Sequence Edits to a Minibinder Against a Single Cache Domain-Containing Protein

The surface covered by the binder consists mostly of loops, bordered by a short helical stretch and portions of strand. It belongs to a Single Cache domain-containing protein from the Telluria group, and the binder is a helical minibinder of 63 residues.

Target sequence: MLIFLAAALFSLGAAASGHGTPADALTLINKTAAHMVDQGAEKTFFEASNPKGRFIYRDLYIVIYDRHGKVMAHGAIPRLVGLNVYDYRDEDDKYFVREILDKASKGQQGPVDYKWVHPLTRQMQAKSAWFRQVGQYVITCGTYK

Starting binder sequence: MSEKEYERDELQELKPILIAFKKAGNPNEEDKEILKDIIKEVARDFSDKELIELLYKIFFDED

The predicted pose of the binder on its target:
């Protein structure tokens, strides 16, 4: 309980470093993966879809897909759960979800680079997806370059 | 105010998803209903200009 408040104060002191790094993303993915192995998929989807939950770190959040591209968990916008995003393309017509799922099935953990409009700057920015397959699910976390 | 900008982070994350949804074409009815519900809840926080711009991007190319 009290530790959570101390972490918030620490983040305030490093305001310029509010962006999660690739290492932070992989750490968050591994925490989520461990939770899924230990507690099961359903409880992990619930926790990962909590925007104030344990799988939020700075600007990082978890998105979990099934192998067909259905969103099983979304840490920023939980209402997106249930959407199938397999056919989504970035500005360069890259099927980035398909590439994530394919590479995850081969034991890779990223990155998959794609173009995305940053919600704050409203400019197209390079974004990296990091990921890990756990059973039939792919746990992902994105970082902006 | 910064609190209003923070509450709008969800809106900024949603815009590229809606554009990608439209670009994907031929979405199933379940996906349409999910996005419709999200738009209705988010619209309460939009100014009229922001809402018109979002709806224009989503519905303009139905023709």
């Amino acid at each position: 309980m009290l530790i959570f408040l101390a972490a918030a104060l620490f983040s305030l002191g490093a305001a310029a470093s509010g962006h999660g790094t690739p290492a932070d993303a992989l750490t968050l993915i591994n925490k989520t993966a461990a939770h899924m192995v230990d507690q099961g998929a359903e409880k992990t989807f619930f926790e990962a879809s909590n925007p104030k939950g344990r799988f939020i770190y700075r600007d990082l959040y978890i998105v979990i897909y099934d192998r067909h591209g259905k969103v099983m968990a979304h840490g920023a916008i939980p209402r997106l759960v249930g959407l199938n995003v397999y056919d989504y393309r970035d500005e360069d017509d890259k099927y980035f979800v398909r590439e994530i799922l394919d590479k995850a099935s081969k034991g890779q953990q990223g990155p998959v680079d794609y173009k995305w409009v940053h919600p704050l700057t409203r400019q197209m920015q390079a974004k990296s997806a990091w990921f890990r397959q756990v059973g039939q699910y792919v746990i992902t976390c994105g970082t902006y370059k | 105010m910064s609190e209003k900008e923070y509450e709008r982070d969800e809106l900024q994350e949603l815009k590229p998803i809606l554009i990608a949804f439209k670009k994907a074409g031929n979405p199933n009815e379940e996906d349409k209903e999910i996005l419709k519900d999200i738009i209705k809840e988010v619209a309460r926080d939009f100014s009229d200009k922001e809402l018109i711009e979002l709806l224009y991007k989503i519905f303009f190319d139905e023709d």

All structures and changes in binding described here are computed, with none measured. Each mutant is made from and compared with the template, meaning the best design so far. The first template is the starting binder, which has no reliably modelled position on the target.

(1) Following Glu13 to Val and Phe21 to Ile, both in the binder's first helix, predicted affinity for the target decreases. Neither mutant nor template docks convincingly, so no contacts explain the difference.

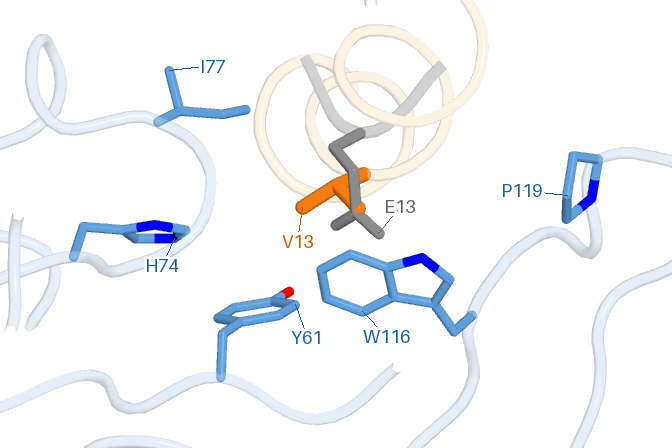
Binder Glu13 to Val near target Ile77, Trp116 and Pro119, with the old side chain gray, the new one orange and target residues blue. These views use one predicted model apiece and draw its polar contacts as dashes; the discussion ignores those that don't recur across predictions.

(2) With Glu13 to Ile and, in the second helix, Glu41 to Tyr, the predicted interaction suffers. Both edits trade an acid for a more hydrophobic residue, but placement remains uncertain and the cause is unclear.

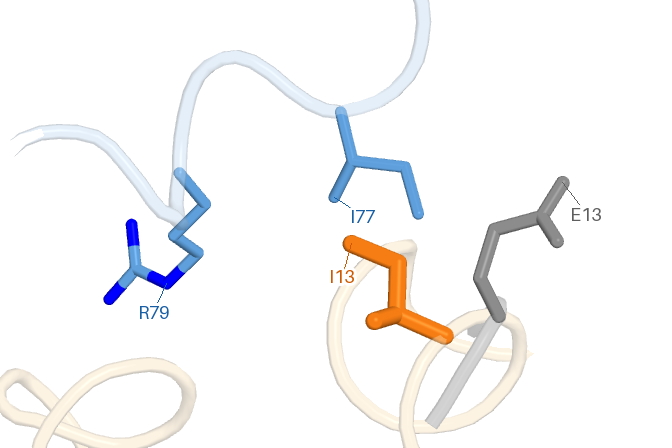
Glu13 to Ile near target Ile77 and Arg79, with the old binder laid onto the new pose.

(3) The mutant carrying Lys23 to Arg and Leu51 to Phe probably binds better, according to the model. A defined pose appears, in which Arg23 of the first helix rests against target Arg89 and hydrogen-bonds to its backbone. Phe51, in the third helix, makes no lasting target contact. Arginine's guanidinium group, a versatile hydrogen-bond donor, is a plausible cause, though neither edit is isolated. Both enter the template.

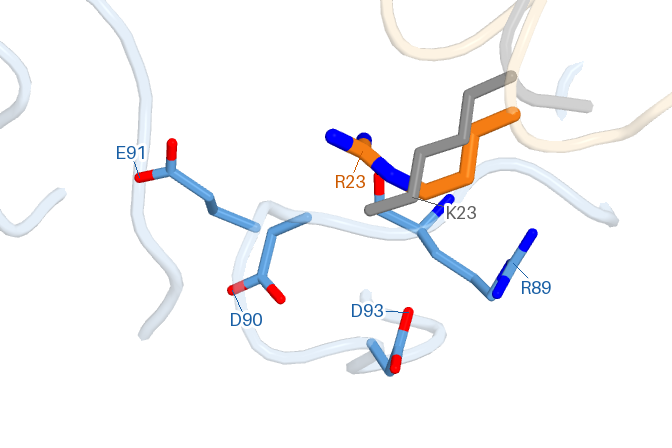
Lys23 to Arg beside target Arg89, Asp90, Glu91 and Asp93.

(4) Glu3 to Asp and Leu14 to Ile, both in the first helix, yield a predicted binder about equivalent to the template. Position 3 stays clear of the target, while Ile14 packs against target Ile77, which leucine only grazed. Binder Arg23 gains a hydrogen bond to the target's Asp90 backbone but stops packing against Arg89. These changes may offset each other, and the template stands.

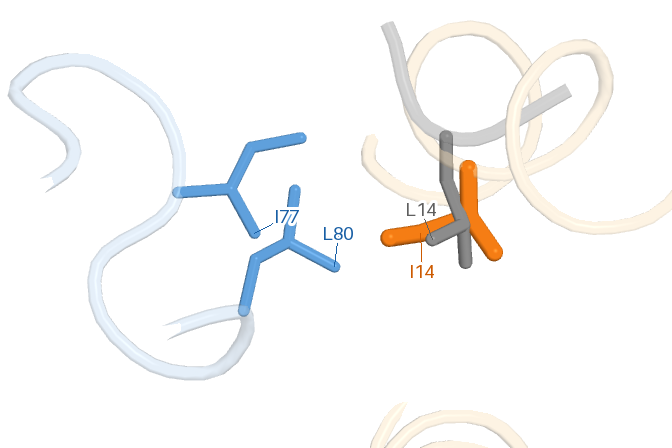
Leu14 to Ile beside target Ile77 and Leu80.

(5) Swapped into the template, Glu13 to Met and Asp31 to Asn impair predicted binding. Glu13 lay against target Ile77 and Pro119, and Asp31, in the second helix, against Leu83. The mutant has no dependable pose, and either edit could be responsible.

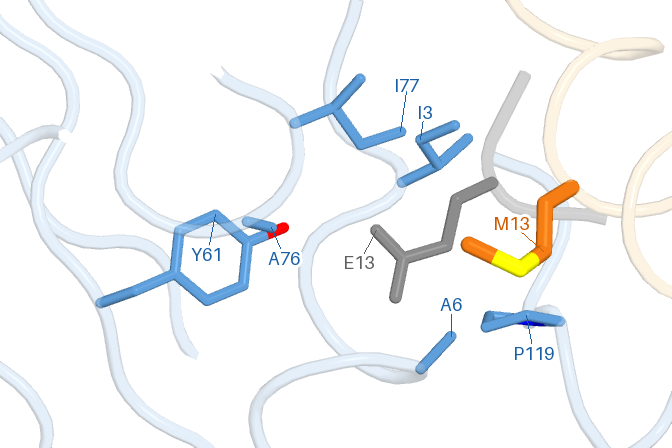
Glu13 to Met near target Ala76, Ile77 and Pro119.

(6) After Asp31 to Asn alone, predicted affinity decreases sharply. The pose that held Asp31 against target Leu83 is no longer supported. Asparagine is similar in size but neutral, suggesting that the carboxylate matters, although packing against leucine does not explain why.

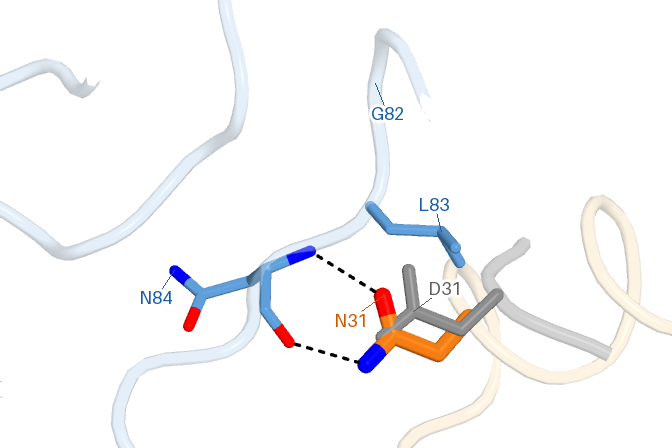
Asp31 to Asn near target Gly82, Leu83 and Asn84.

(7) The modelled interaction suffers when Ile17 to Thr accompanies Asp31 to Asn. Ile17, in the first helix, packed against target Leu80 and Trp116, and the mutant cannot be placed with confidence. A smaller, polar threonine would seem ill suited to those neighbours, but Asn31 is harmful by itself, so Thr17 cannot be blamed.

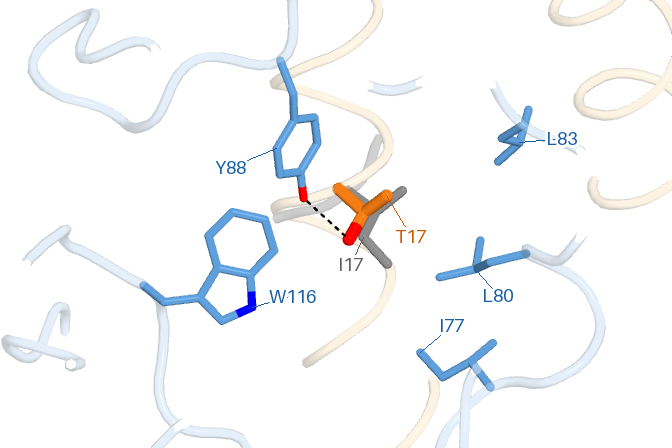
Ile17 to Thr near target Leu80, Tyr88 and Trp116.

(8) The mutant with Asp9 to Glu and Arg23 to Met is expected to bind far worse. Asp9, in the first helix, only brushed target Pro119, whereas Arg23 hydrogen-bonded to Arg89. Methionine's side chain cannot donate such a bond, which may explain the loss of a defined pose, though Glu9 could contribute.

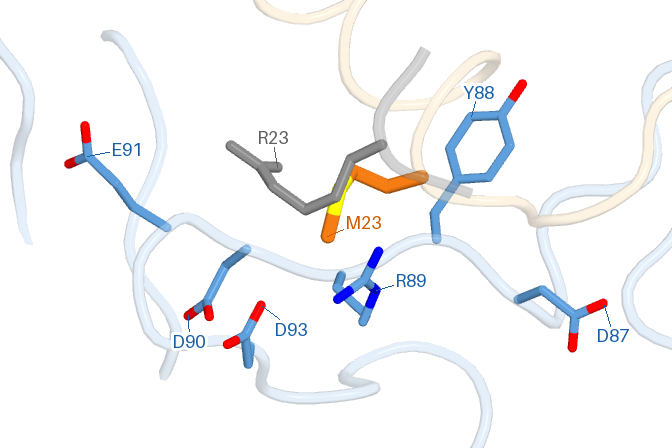
Arg23 to Met, laid onto the earlier pose, near target Arg89, Asp90 and Asp93.

(9) Asp31 to Glu yields a looser predicted binder, again without a trustworthy pose. The charge is retained on a longer side chain. Together with the asparagine result, this suggests that the site beside target Leu83 requires both aspartate's charge and its short reach.

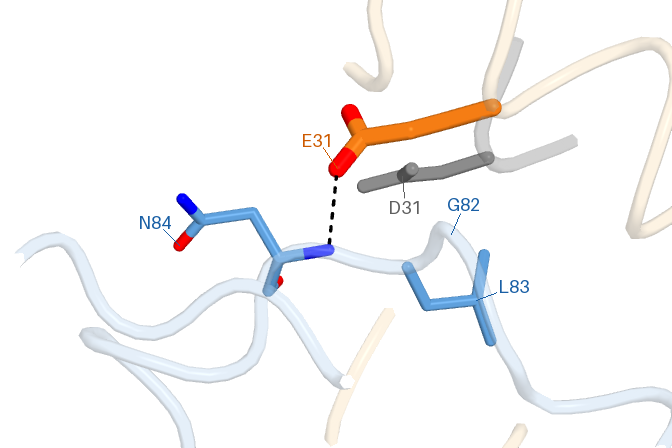
Asp31 to Glu near target Gly82, Leu83 and Asn84.

(10) Introduced into the second helix, Ile34 to Leu boosts predicted binding. Both residues pack against target Gly82 and Leu83, so the contacts do not explain the gain. Leucine may fit more closely, and it generally favors helices more than isoleucine does. The edit joins the template.

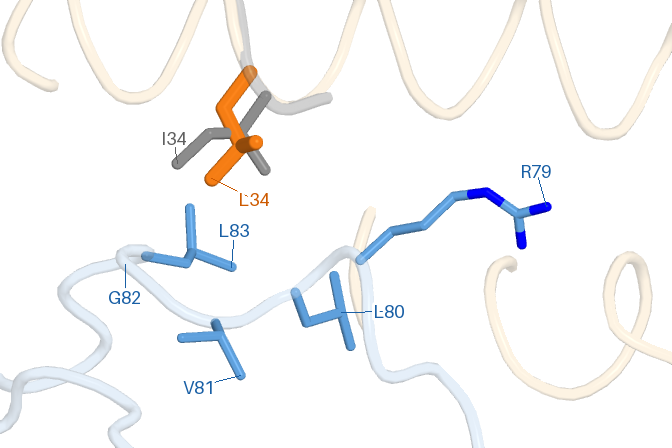
Ile34 to Leu beside target Gly82 and Leu83.

(11) Predicted affinity decreases following Glu10 to Leu in the first helix. A salt bridge with target Arg79 gives way to packing against Ile77, and binder Glu13 loses its own contact with Ile77. Binder Arg23 exchanges its hydrogen bond to the Arg89 backbone for one to Asp90, pairs with Asp93 and approaches the like charge of Arg89. In this template, the gains apparently fall short of the losses.

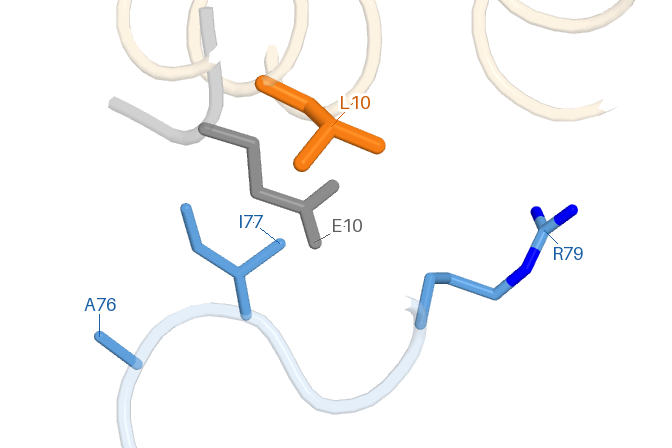
Glu10 to Leu beside target Ala76, Ile77 and Arg79.

(12) With Glu13 to Asp and Asp31 to Phe, the predicted interaction suffers greatly, and no reliable pose remains. Glu13 reached target Ile77 and Pro119, while Asp31 touched Leu83 and, in this template, hydrogen-bonded to the Asn84 backbone. A phenyl ring cannot make that bond and a shortened residue 13 may fall short of its partners, but the two effects are not separable.

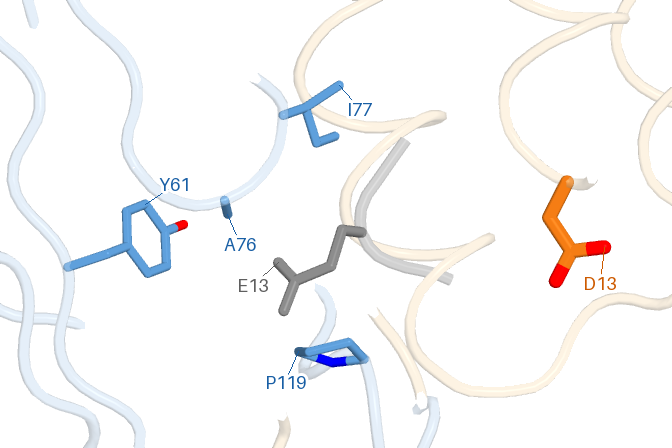
Glu13 to Asp, laid onto the earlier pose, near target Ile77 and Pro119.

(13) The Asp9 to Met mutant probably binds far worse, by the model's estimate. Asp9 has no persistent target contact in this template, yet replacing it leaves the binder without a settled position. The contacts offer no explanation.

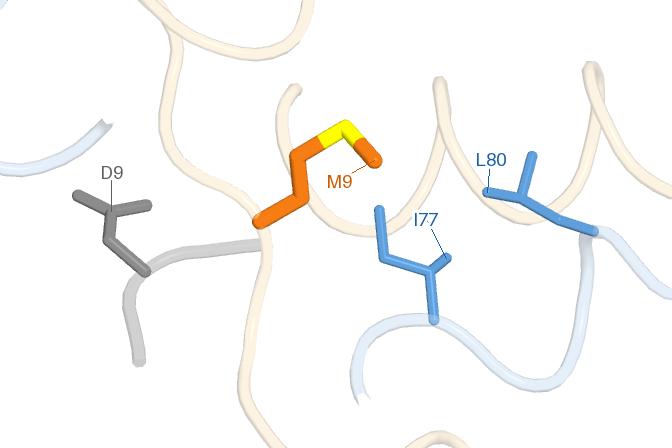
Asp9 to Met, laid onto the earlier pose, with target Ile77 and Leu80.

(14) Tyr6 to Val and Asp48 to Glu yield a much looser predicted binder that no longer docks convincingly. Tyr6, in the first helix, lay against target Arg58 and Asp59, whereas Asp48, in a loop, had no regular partner. Loss of the large aromatic ring is the likelier cause, although it is not tested alone.

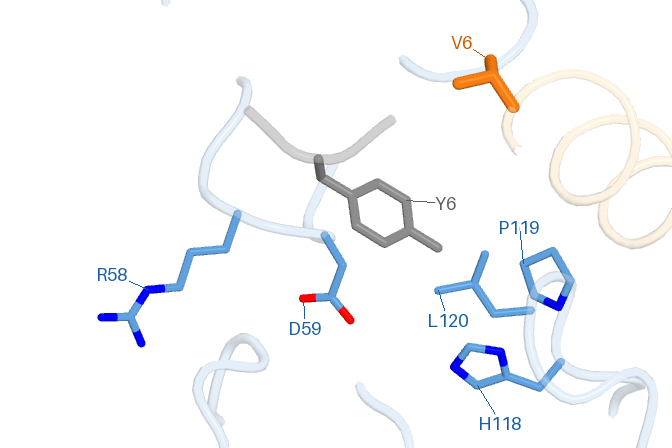
Tyr6 to Val, laid onto the earlier pose, near target Arg58 and Asp59.

(15) Swapped in together, Asp9 to Met and Pro16 to Ser boost predicted binding. The pose shifts, and Met9 packs against target Pro119 and Leu120, while Ser16 keeps proline's contact with Trp116. Binder Gln12 moves from target Arg122 to Val117, Arg8 nears the like charge of Arg122, and Glu13 leaves Pro119 and hydrogen-bonds to Trp116. Since Met9 alone was unfavorable, removing proline may relax the first helix so that methionine can reach its hydrophobic partners. Ser16 is not tested separately, and both edits are retained.

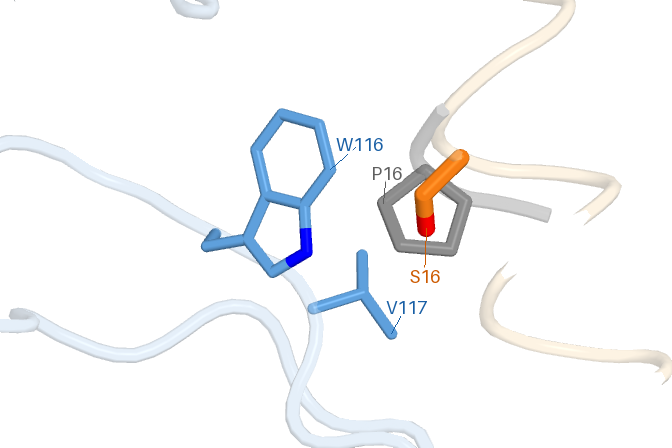
Pro16 to Ser beside target Trp116 and Val117.

(16) Following Ile38 to Thr in the second helix, predicted affinity decreases. Isoleucine packed against target Arg79 and Leu80, but threonine reaches only Arg79. The pose shifts, bringing binder Leu34 against Leu80 while separating Met9 from Leu120 and breaking the salt bridge from Glu10 to Arg79. A larger nonpolar residue here may help to seat both helices.

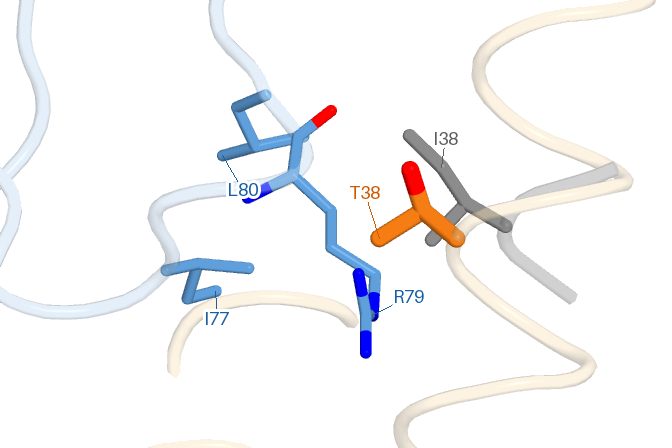
Ile38 to Thr beside target Ile77, Arg79 and Leu80.

(17) The modelled interaction suffers severely with Arg23 to Gln and Asp31 to Phe. Their predecessors hydrogen-bonded to the target backbone at Arg89 and Asn84, respectively, and the mutant lacks a credible pose. Glutamine is shorter than arginine and uncharged, and phenylalanine is nonpolar, so either could be at fault.

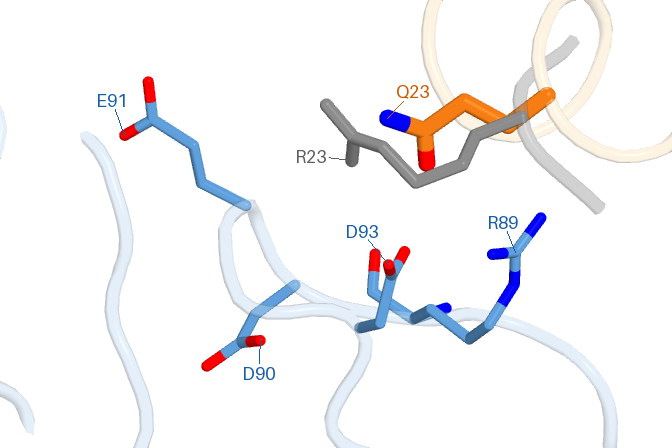
Arg23 to Gln, laid onto the earlier pose, near target Arg89, Asp90, Glu91 and Asp93.

(18) The Glu10 to Leu mutant of the current template is predicted to bind better. Leucine gives up the salt bridge with target Arg79 and only skims Ile77. Binder Arg8 gains a backbone hydrogen bond with target Arg122, against which Gln12 now packs. Binder Ala20 and Ile38 lose contact with Trp116 and Leu80, and Arg23 loses its hydrogen bond to the Arg89 backbone. The benefit seems indirect, and the contrast with mutant 11 suggests that it depends on Met9, Ser16 or both. The edit is kept.

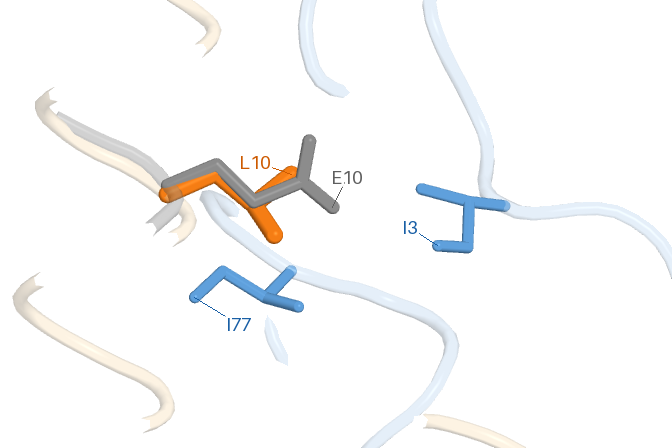
Glu10 to Leu near target Ile3 and Ile77, with the old binder laid onto the new pose.

Mutant 18 is the best design overall, with a confidently modelled interface and predicted binding far better than at the start. It carries Met9, Leu10, Ser16, Arg23, Leu34 and Phe51.

Final binder sequence: MSEKEYERMLLQELKSILIAFKRAGNPNEEDKELLKDIIKEVARDFSDKEFIELLYKIFFDED

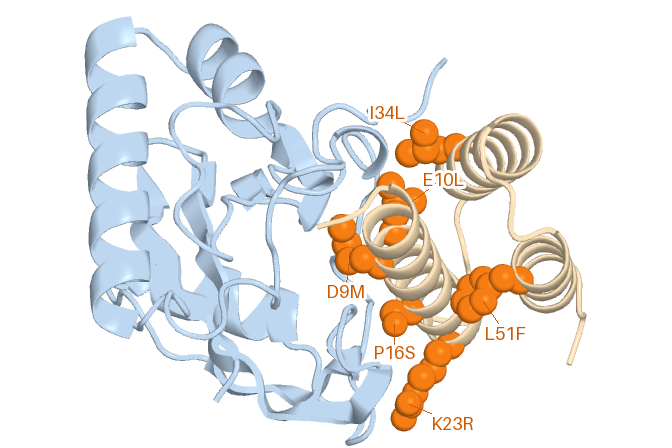
The final complex, with the target pale blue, the binder pale orange and side chains differing from the start as orange spheres.

The predictions favor a binder that covers this target's hydrophobic residues and hydrogen-bonds to its loop backbone. In the first helix, Met9 meets target Pro119 and Leu120, Ile17 meets Leu80, Tyr88 and Trp116, and Phe21 adjoins Tyr88. In the second, leucine is preferred at position 34, against target Leu83, and isoleucine over threonine at 38, beside Arg79.

Among polar residues, the clearest preference is for binder Asp31, which bonds to the target's Asn84 backbone. Arg23 finally engages the Asp90 and Glu91 backbone and pairs with Asp93, while Glu13 bonds to Trp116 and Glu41 pairs with Arg79. Aromatic Tyr6, now against target Leu5 and Ala8, also appears worth keeping, although the evidence at binder positions 6, 13, 17, 21, 23 and 41 comes only from paired edits.

The predictions argue against replacing Asp31, even conservatively, against neutral residues at 23, and against introducing Met9 or Leu10 alone into a helix that retains Pro16. Those hydrophobic residues are favored only in designs that also carry Ser16.